Engineer: The target is a phosphoesterase from a Gammaproteobacteria bacterium, possibly one domain of it, and the binder is an 84-residue minibinder.

Target sequence: MRIAIVSDTHSFIDPRILDLVSTCHASIHAGDIGSSDVLESLKLQSNLVFAVAGNNDDEFKWQPSEVEVVNSLSDIQTIVLSGGKISVEHGHTVRDTRRYHEVLRKRYPDSRAVVYGHTHVRVVDQSETPWVLNPGAAGRNRTRGGPSCLILEAERQNWSVTEHCFQTG

Starting binder: SSERATVVRAGGGEYLLALHADNPNGQQVTILVPIDRPELIEEYQRIARQSQTDEQLRRFAVRLRRFRDGAADRIADALERVLA

In silico complex, binder last:
Amino acid sequence: MRIAIVSDTHSFIDPRILDLVSTCHASIHAGDIGSSDVLESLKLQSNLVFAVAGNNDDEFKWQPSEVEVVNSLSDIQTIVLSGGKISVEHGHTVRDTRRYHEVLRKRYPDSRAVVYGHTHVRVVDQSETPWVLNPGAAGRNRTRGGPSCLILEAERQNWSVTEHCFQTG
Amino acid sequence: SSERATVVRAGGGEYLLALHADNPNGQQVTILVPIDRPELIEEYQRIARQSQTDEQLRRFAVRLRRFRDGAADRIADALERVLA
């Protein structure tokens, strides 16, 4: 099973990342989505979309016509596969950013992987279980080194993560 | 989407059942289960579209147990986890 992991699109998702999402069975959006158009694009490409609200995903920042969609977003998603659980949160409630991995691992001790966003910094920390993953920013703003995402391949008990980063512009 | 159960086609022709749980803590939980019997996919799609309540999902699990089949039992086990 292939899962695309994206975050921090801020109303725009890079079309090269959407091309990768089209090869996946599902996608995860770790928050700061920005608009319903991003969610619709992901759904068109991967059919299943697991999205969480970021600190910029509220009725005051989205368009008034999108209030129902943005207010329907969960703060936390958990995806259960035969090989384990994936927990997803945006991560904006972690107060000490130097302790992201420790805090997230304590929040989700039964997960095999925890996915977060917010920092716009790509992270693949597989040193302990749960893994701590951040896809970076998939849009056009504040992409650190260009728009990026992760692909999780989960085959029963065998999981692997690949990183994808594209040149800006 | 308001759907509690959805059949999704995976790469390589594999089909998955996606089961959504209501979580009282505001968390959303989804279980993804392989459908190993391609001859049952259309039946699972039909039942999944009709399974919008906990009672309908319990009835779905009961029907699956009657197949006496390992793949159907794994799906019934996943349904019971969603409802627990």

Where do they meet?

Analyst: Along the target strand from Ile76 to Leu81. The binder's third strand pairs with it through backbone hydrogen bonds, while its first two strands rest against the target's Met1, His25 and Leu48. Every structure and effect here is computed rather than measured, with effects drawn from comparing predicted interfaces.

Engineer: Will the target be bound less tightly after Q28V?

Analyst: No, it is predicted to be bound about as tightly. On the binder's third strand, Gln28 hydrogen-bonds to target Ser74 and Gln77. Valine instead packs against Gln77, keeping the backbone bond to target Thr78 but not the one to Ile76, and binder Val29 loses touch with Thr78. These contacts seem dispensable here. The starting design remains the parent sequence, the best so far, on which each mutant is built and judged.

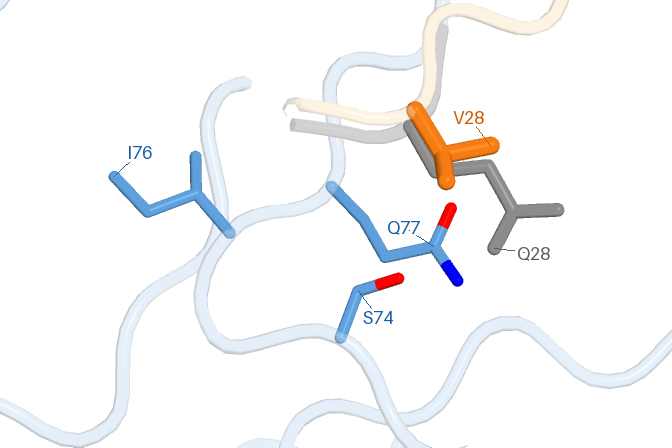
Q28V beside target Ser74, Ile76 and Gln77, with the old side chain gray, the new one orange and the target's residues blue. Each close-up shows one of several predicted models, with close polar atoms joined by dashes; some don't hold up in repeat predictions, and the text doesn't count them.

Engineer: What is the expected effect of G26R on binding?

Analyst: It is expected to enhance binding. Gly26, in a binder loop, only grazes target Ser74 and Ile76. Arginine lies against target Asp75, forms a salt bridge with it and hydrogen-bonds to the backbone of Asn71 and Leu73, while its own backbone pairs with Asp75 and Ile76. A long, positive side chain plausibly suits this patch of carboxylate and carbonyl oxygens. The mutant becomes the parent sequence.

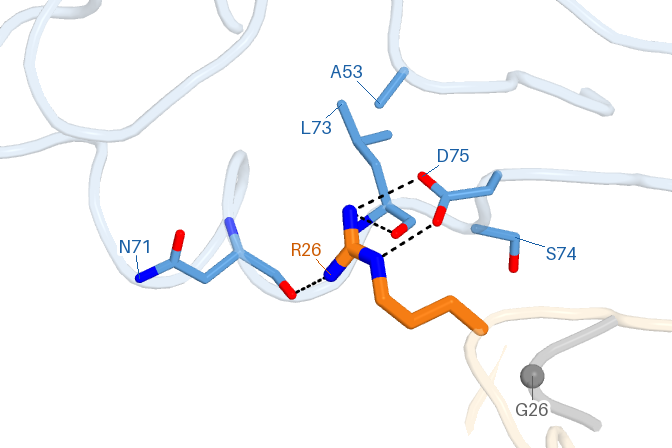
G26R with target Asn71, Leu73, Ser74 and Asp75.

Engineer: How does R9K/R26A/Q28V change affinity for the target?

Analyst: It is predicted to lower it sharply. On the binder's first strand, Lys9 keeps arginine's backbone hydrogen bond to target Asn47. Binder Val28 stays paired but drops the hydrogen bond to target Gln77, and binder Leu32 leaves target Leu48. Ala26 gives up the whole network around target Asp75, the likeliest cause, though the mutations are not separated. The parent sequence stays.

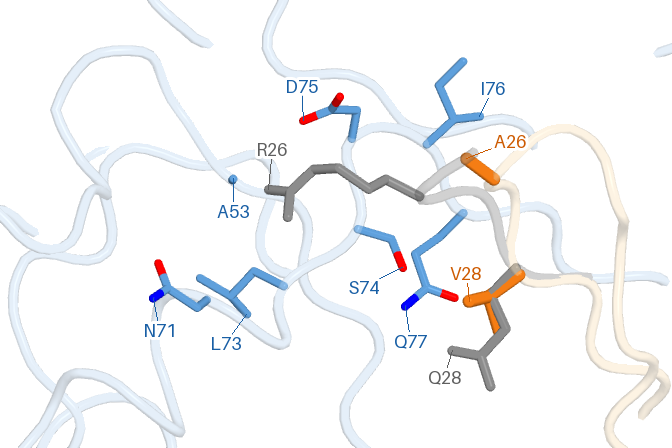
Q28V and R26A with target Asn71, Leu73, Asp75 and Gln77.

Engineer: Explain whether A10R/V29L gains or loses affinity compared with the parent sequence.

Analyst: It gains predicted affinity. Ala10, on the binder's first strand, simply touches target His25. Arginine adds a backbone hydrogen bond there, reaches target Met1 and forms a salt bridge with Glu155. On the third strand, Leu29 meets target Thr78 as valine does. Hydrogen bonds from binder Arg9 to target Asn47 and binder Glu14 to target His25 disappear. Either mutation could supply the gain, and both carry forward.

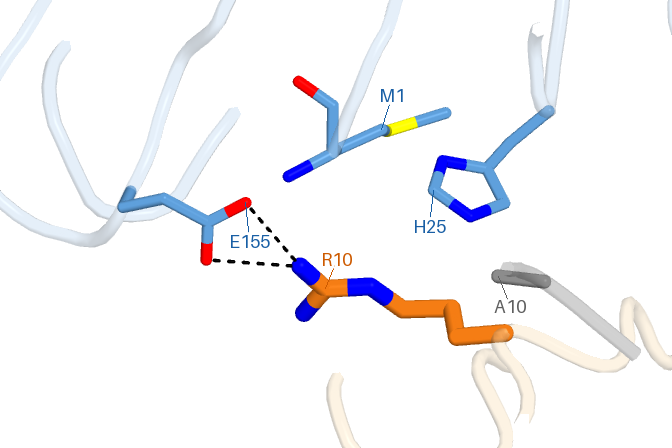
A10R near target Met1, His25 and Glu155, with the old binder laid onto the new pose.

Engineer: Will the target be bound less tightly after R10K/L32V/Y44I?

Analyst: No, more tightly, according to the prediction. Binder Lys10 retains the contacts with target His25 and Glu155 but not Met1. Val32, on the third strand, still meets target Met1 and Leu81 and pairs with Val80, but no longer reaches Ile79. Position 44, in the binder's first helix, has no lasting target contact either way. Binder Thr6 now touches target Leu48, and binder Val8 touches His25. Valine's preference for strands may help, but this mutant cannot divide the credit. All three mutations are kept.

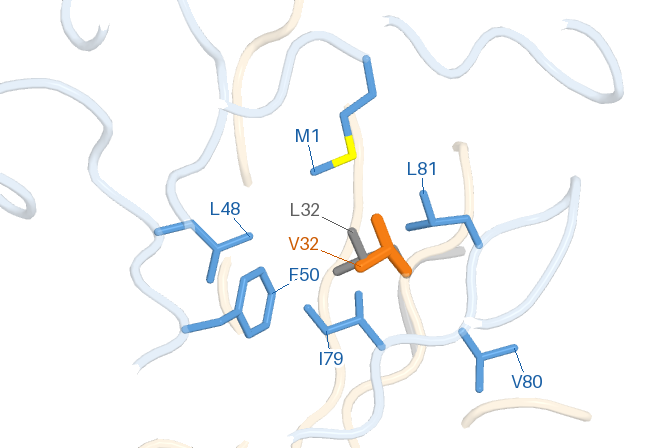
L32V among target Met1, Ile79, Val80 and Leu81.

Engineer: Briefly, what should K10R/N23D/Q52L do to binding?

Analyst: It is expected to diminish binding greatly. Binder Arg10 makes the same contacts as lysine. In the binder's loops, Asp23 loses asparagine's faint touch on target Ser74, and position 52 has no steady contact before or after. Binder Ile47 gains target Val80, while binder Val8 leaves His25. These small changes do not explain the drop, and the mutant is set aside.

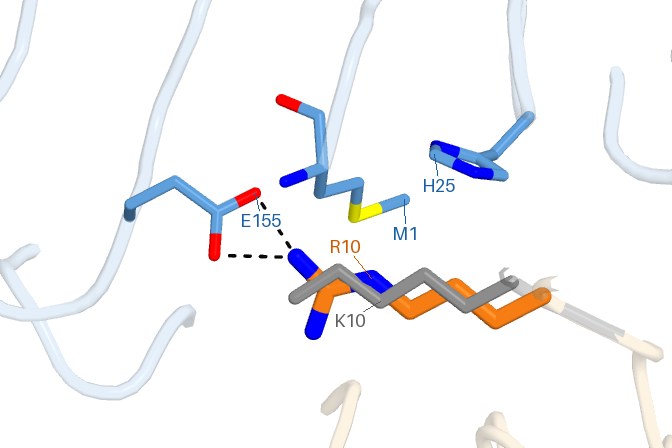
K10R with target Met1, His25 and Glu155.

Engineer: How does L29V change affinity?

Analyst: It lowers the computed affinity a great deal. Both side chains sit against target Thr78, so the contacts offer no explanation. Leucine's longer reach may fill the space better or support the binder's third strand. Leu29 stays.

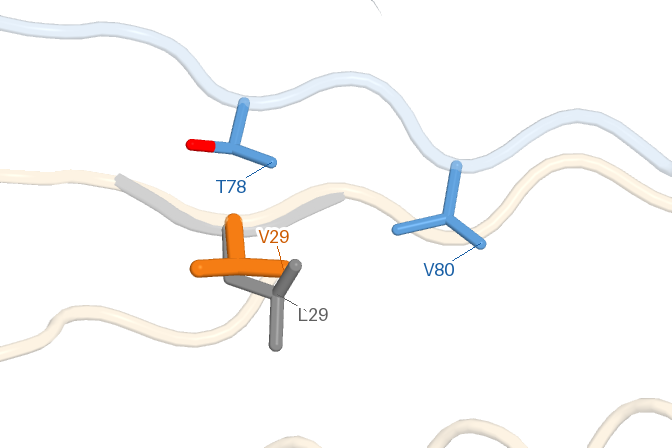
L29V beside target Thr78 and Val80.

Engineer: Does G13F gain or lose affinity against the parent sequence?

Analyst: Neither; predicted affinity is about the same. This binder loop position has no stable target contact as glycine or phenylalanine, so the ring apparently finds nothing to grip. Binder Arg26 picks up a contact with target Ser74, but the parent sequence is unchanged.

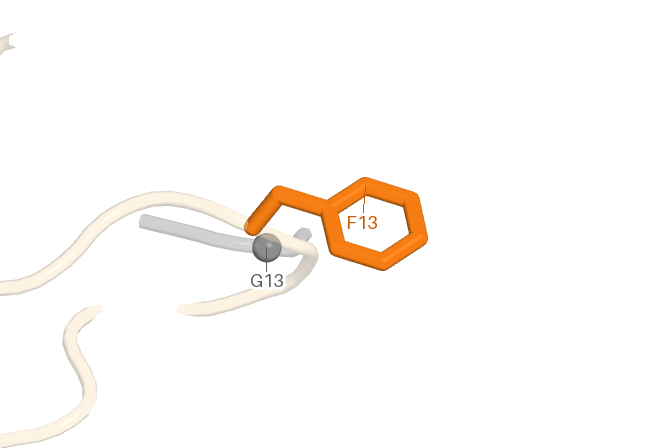
G13F, with no target residue close enough to be drawn.

Engineer: Will K10R/A18R/Q28A loosen the hold on the target?

Analyst: Yes, the predicted hold is far weaker. In the parent sequence, Lys10 bridges to target Glu155, Ala18 on the second strand touches target Leu48, and Gln28 hydrogen-bonds to target Gln77. The mutant cannot be placed reliably, so its contacts are unknown. A bulky, charged arginine facing hydrophobic Leu48 is a plausible but unproven culprit. None of these mutations is kept.

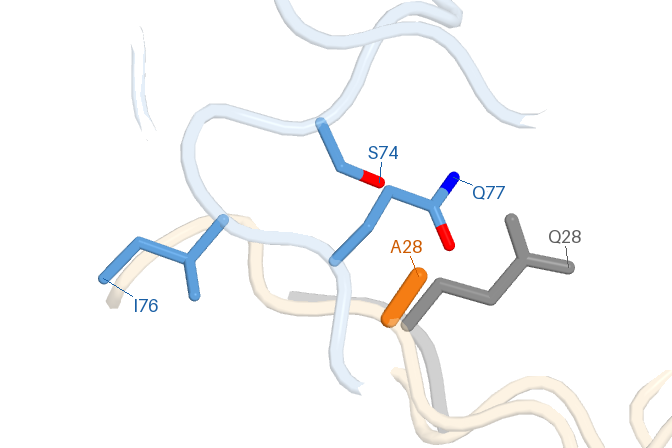
Q28A with target Ser74, Ile76 and Gln77.

Engineer: What is the expected effect of V32L?

Analyst: It is expected to weaken binding severely. Leucine keeps valine's contacts and adds target Phe50 and Ile79, and other binder residues gain packing too. However, binder Lys10 loses its salt bridge to target Glu155, and binder Val8 leaves His25. The larger side chain may nudge the first strand out of position, so more contact need not mean a better fit. Val32 stays.

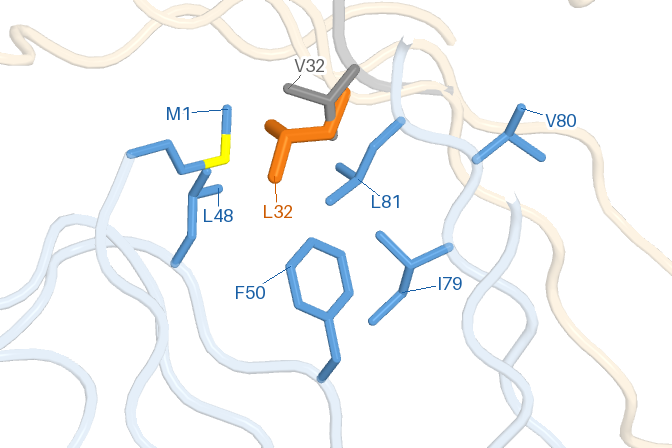
V32L among target Met1, Phe50, Ile79 and Leu81.

Engineer: How does Y15L/N25R affect affinity?

Analyst: Predicted affinity falls steeply. Neither Tyr15, on the binder's second strand, nor Asn25, in a loop, steadily touches the target, yet the mutant has no dependable binding arrangement. The contacts cannot explain this, though a disturbed binder fold or loop might. Both mutations are dropped.

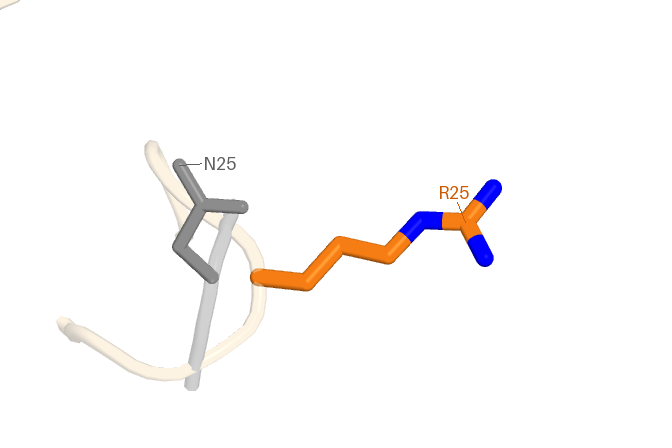
N25R, with no target residue near enough to show.

Engineer: Explain whether Q28A alone gains or loses affinity.

Analyst: Neither; modelled affinity is roughly conserved. Alanine loses the hydrogen bond to target Gln77 but still touches it and keeps the backbone pairing with Ile76 and Thr78. Binder Leu16 also gains target His25. As with Q28V, the backbone seems to matter more here than the side chain. The parent sequence keeps Gln28.

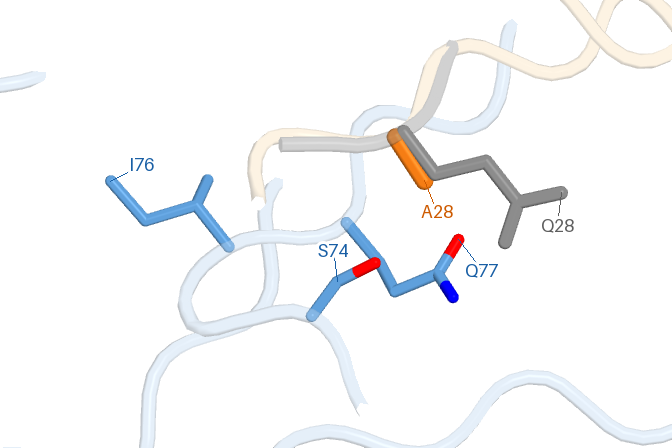
Q28A beside target Ser74, Ile76 and Gln77.

Engineer: Will the target be bound less tightly after R9L/L16Q/L29F?

Analyst: Yes, much less tightly in the prediction. In the parent sequence, Arg9 grazes target His25, Leu16 rests on target Met1 and Leu29 on target Thr78. No trustworthy complex emerges for the mutant. Polar glutamine at a hydrophobic contact or an oversized phenylalanine could be responsible, but no mutation is isolated. The parent sequence stands.

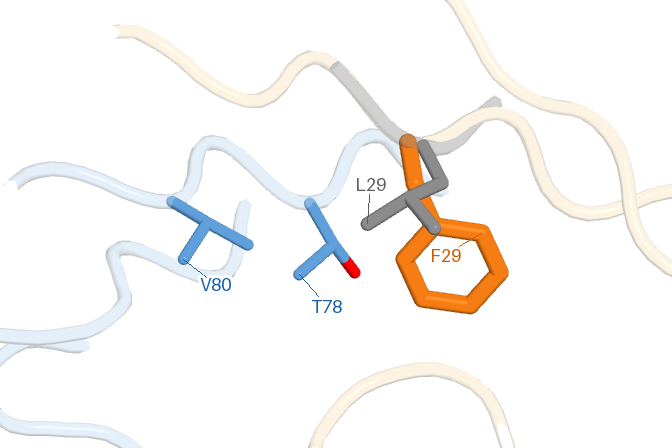
L29F near target Thr78 and Val80.

Engineer: In short, what should L16G do to binding?

Analyst: It is expected to diminish binding greatly. Leu16, on the binder's second strand, packs against target Met1, and with glycine the binder's placement becomes uncertain. Glycine removes the hydrophobic side chain and tends to destabilize strands, so both interface and fold may suffer. Leu16 stays.

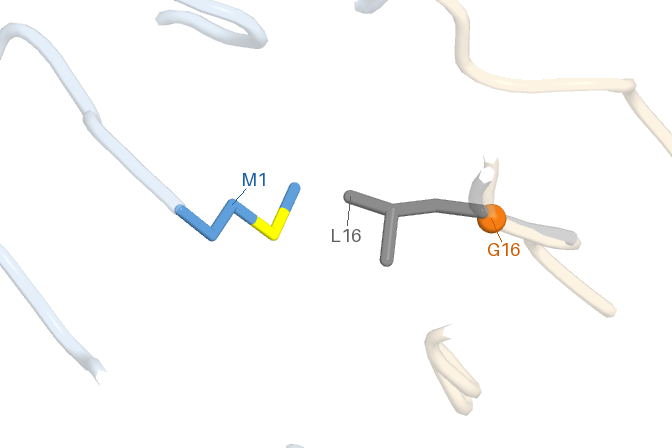
L16G beside target Met1.

Engineer: How does R26N change affinity?

Analyst: It is predicted to lower it. Asparagine preserves the backbone bonds to target Asp75 and Ile76 and still lies against Asp75, but loses the salt bridge and the bonds to Asn71 and Leu73. A new contact between binder Leu16 and target His25 apparently does not compensate. This suggests that arginine's charge and reach matter, and Arg26 is retained.

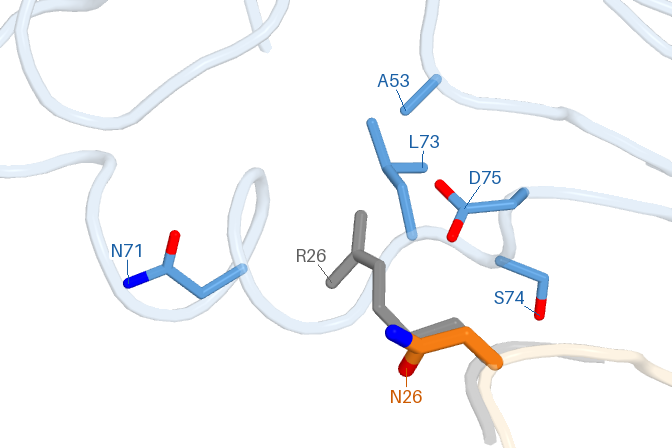
R26N with target Asn71, Leu73 and Asp75.

Engineer: Does G13F/Q52L gain or lose affinity?

Analyst: It loses much of its predicted affinity. Neither loop position holds the target before or after, but the binder shifts. Its Leu40 and Ile47 meet target Ser82 and Val80 respectively, and its Arg37 nears the like-charged target Arg156. Its Val8 leaves target His25, and its Lys10 loses the bonds to His25 and Glu155. Since G13F alone is neutral, Q52L seems to act indirectly, by itself or in combination. Neither is kept.

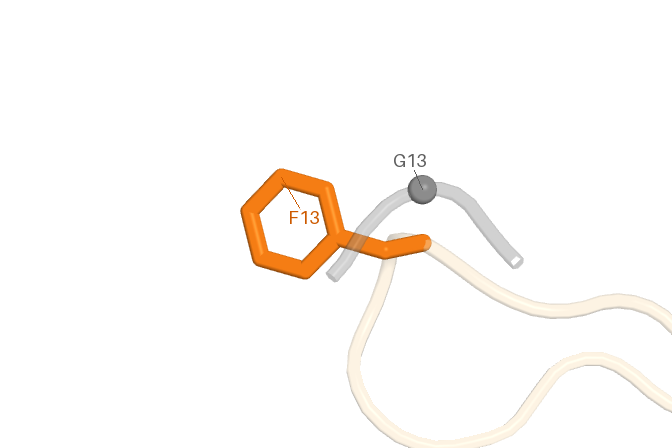
G13F, with no target residue within drawing distance.

Engineer: Will the target be bound less tightly after Q27A?

Analyst: Yes, weaker binding is predicted. Gln27, on the binder's third strand, packs against target Ile76, whereas alanine only skims Ile76 and Ser74. Binder Leu16 gains target His25, but glutamine's length seems necessary to cover Ile76 well. Gln27 stays.

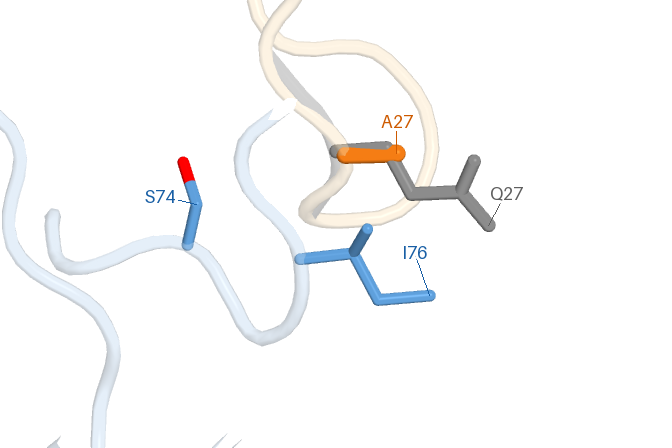
Q27A next to target Ser74 and Ile76.

Engineer: Which design is best overall?

Analyst: The one carrying A10K/G26R/V29L/L32V/Y44I relative to the start. It is predicted to bind far better, with a confidently modelled interface.

Final binder: SSERATVVRKGGGEYLLALHADNPNRQQLTIVVPIDRPELIEEIQRIARQSQTDEQLRRFAVRLRRFRDGAADRIADALERVLA

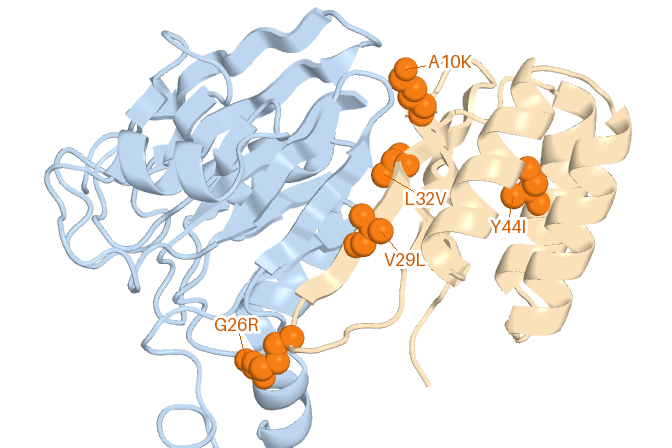
The whole final complex, with the target pale blue, the binder pale orange and side chains that differ from the start as orange spheres.

Engineer: What does this target want from a binder?

Analyst: The predictions favor a strand that pairs with target Ile76, Thr78 and Val80 through the backbone of binder positions 28, 30 and 32. Along it, they prefer a long glutamine at 27, leucine over valine at 29 and valine over leucine at 32, while 28 tolerates valine or alanine. They also favor positive side chains on either side, binder Arg26 at target Asp75 and, less directly tested, binder Lys10 at target Glu155. Target Met1 and Leu48 are covered by nonpolar residues, including binder Leu16 and Ala18.

They argue against shortening binder residues 16, 26 or 27 and, less certainly, against arginine at 18 or leucine at 52. Even swaps between similar hydrophobic residues, or mutations outside the interface, can carry a large predicted cost.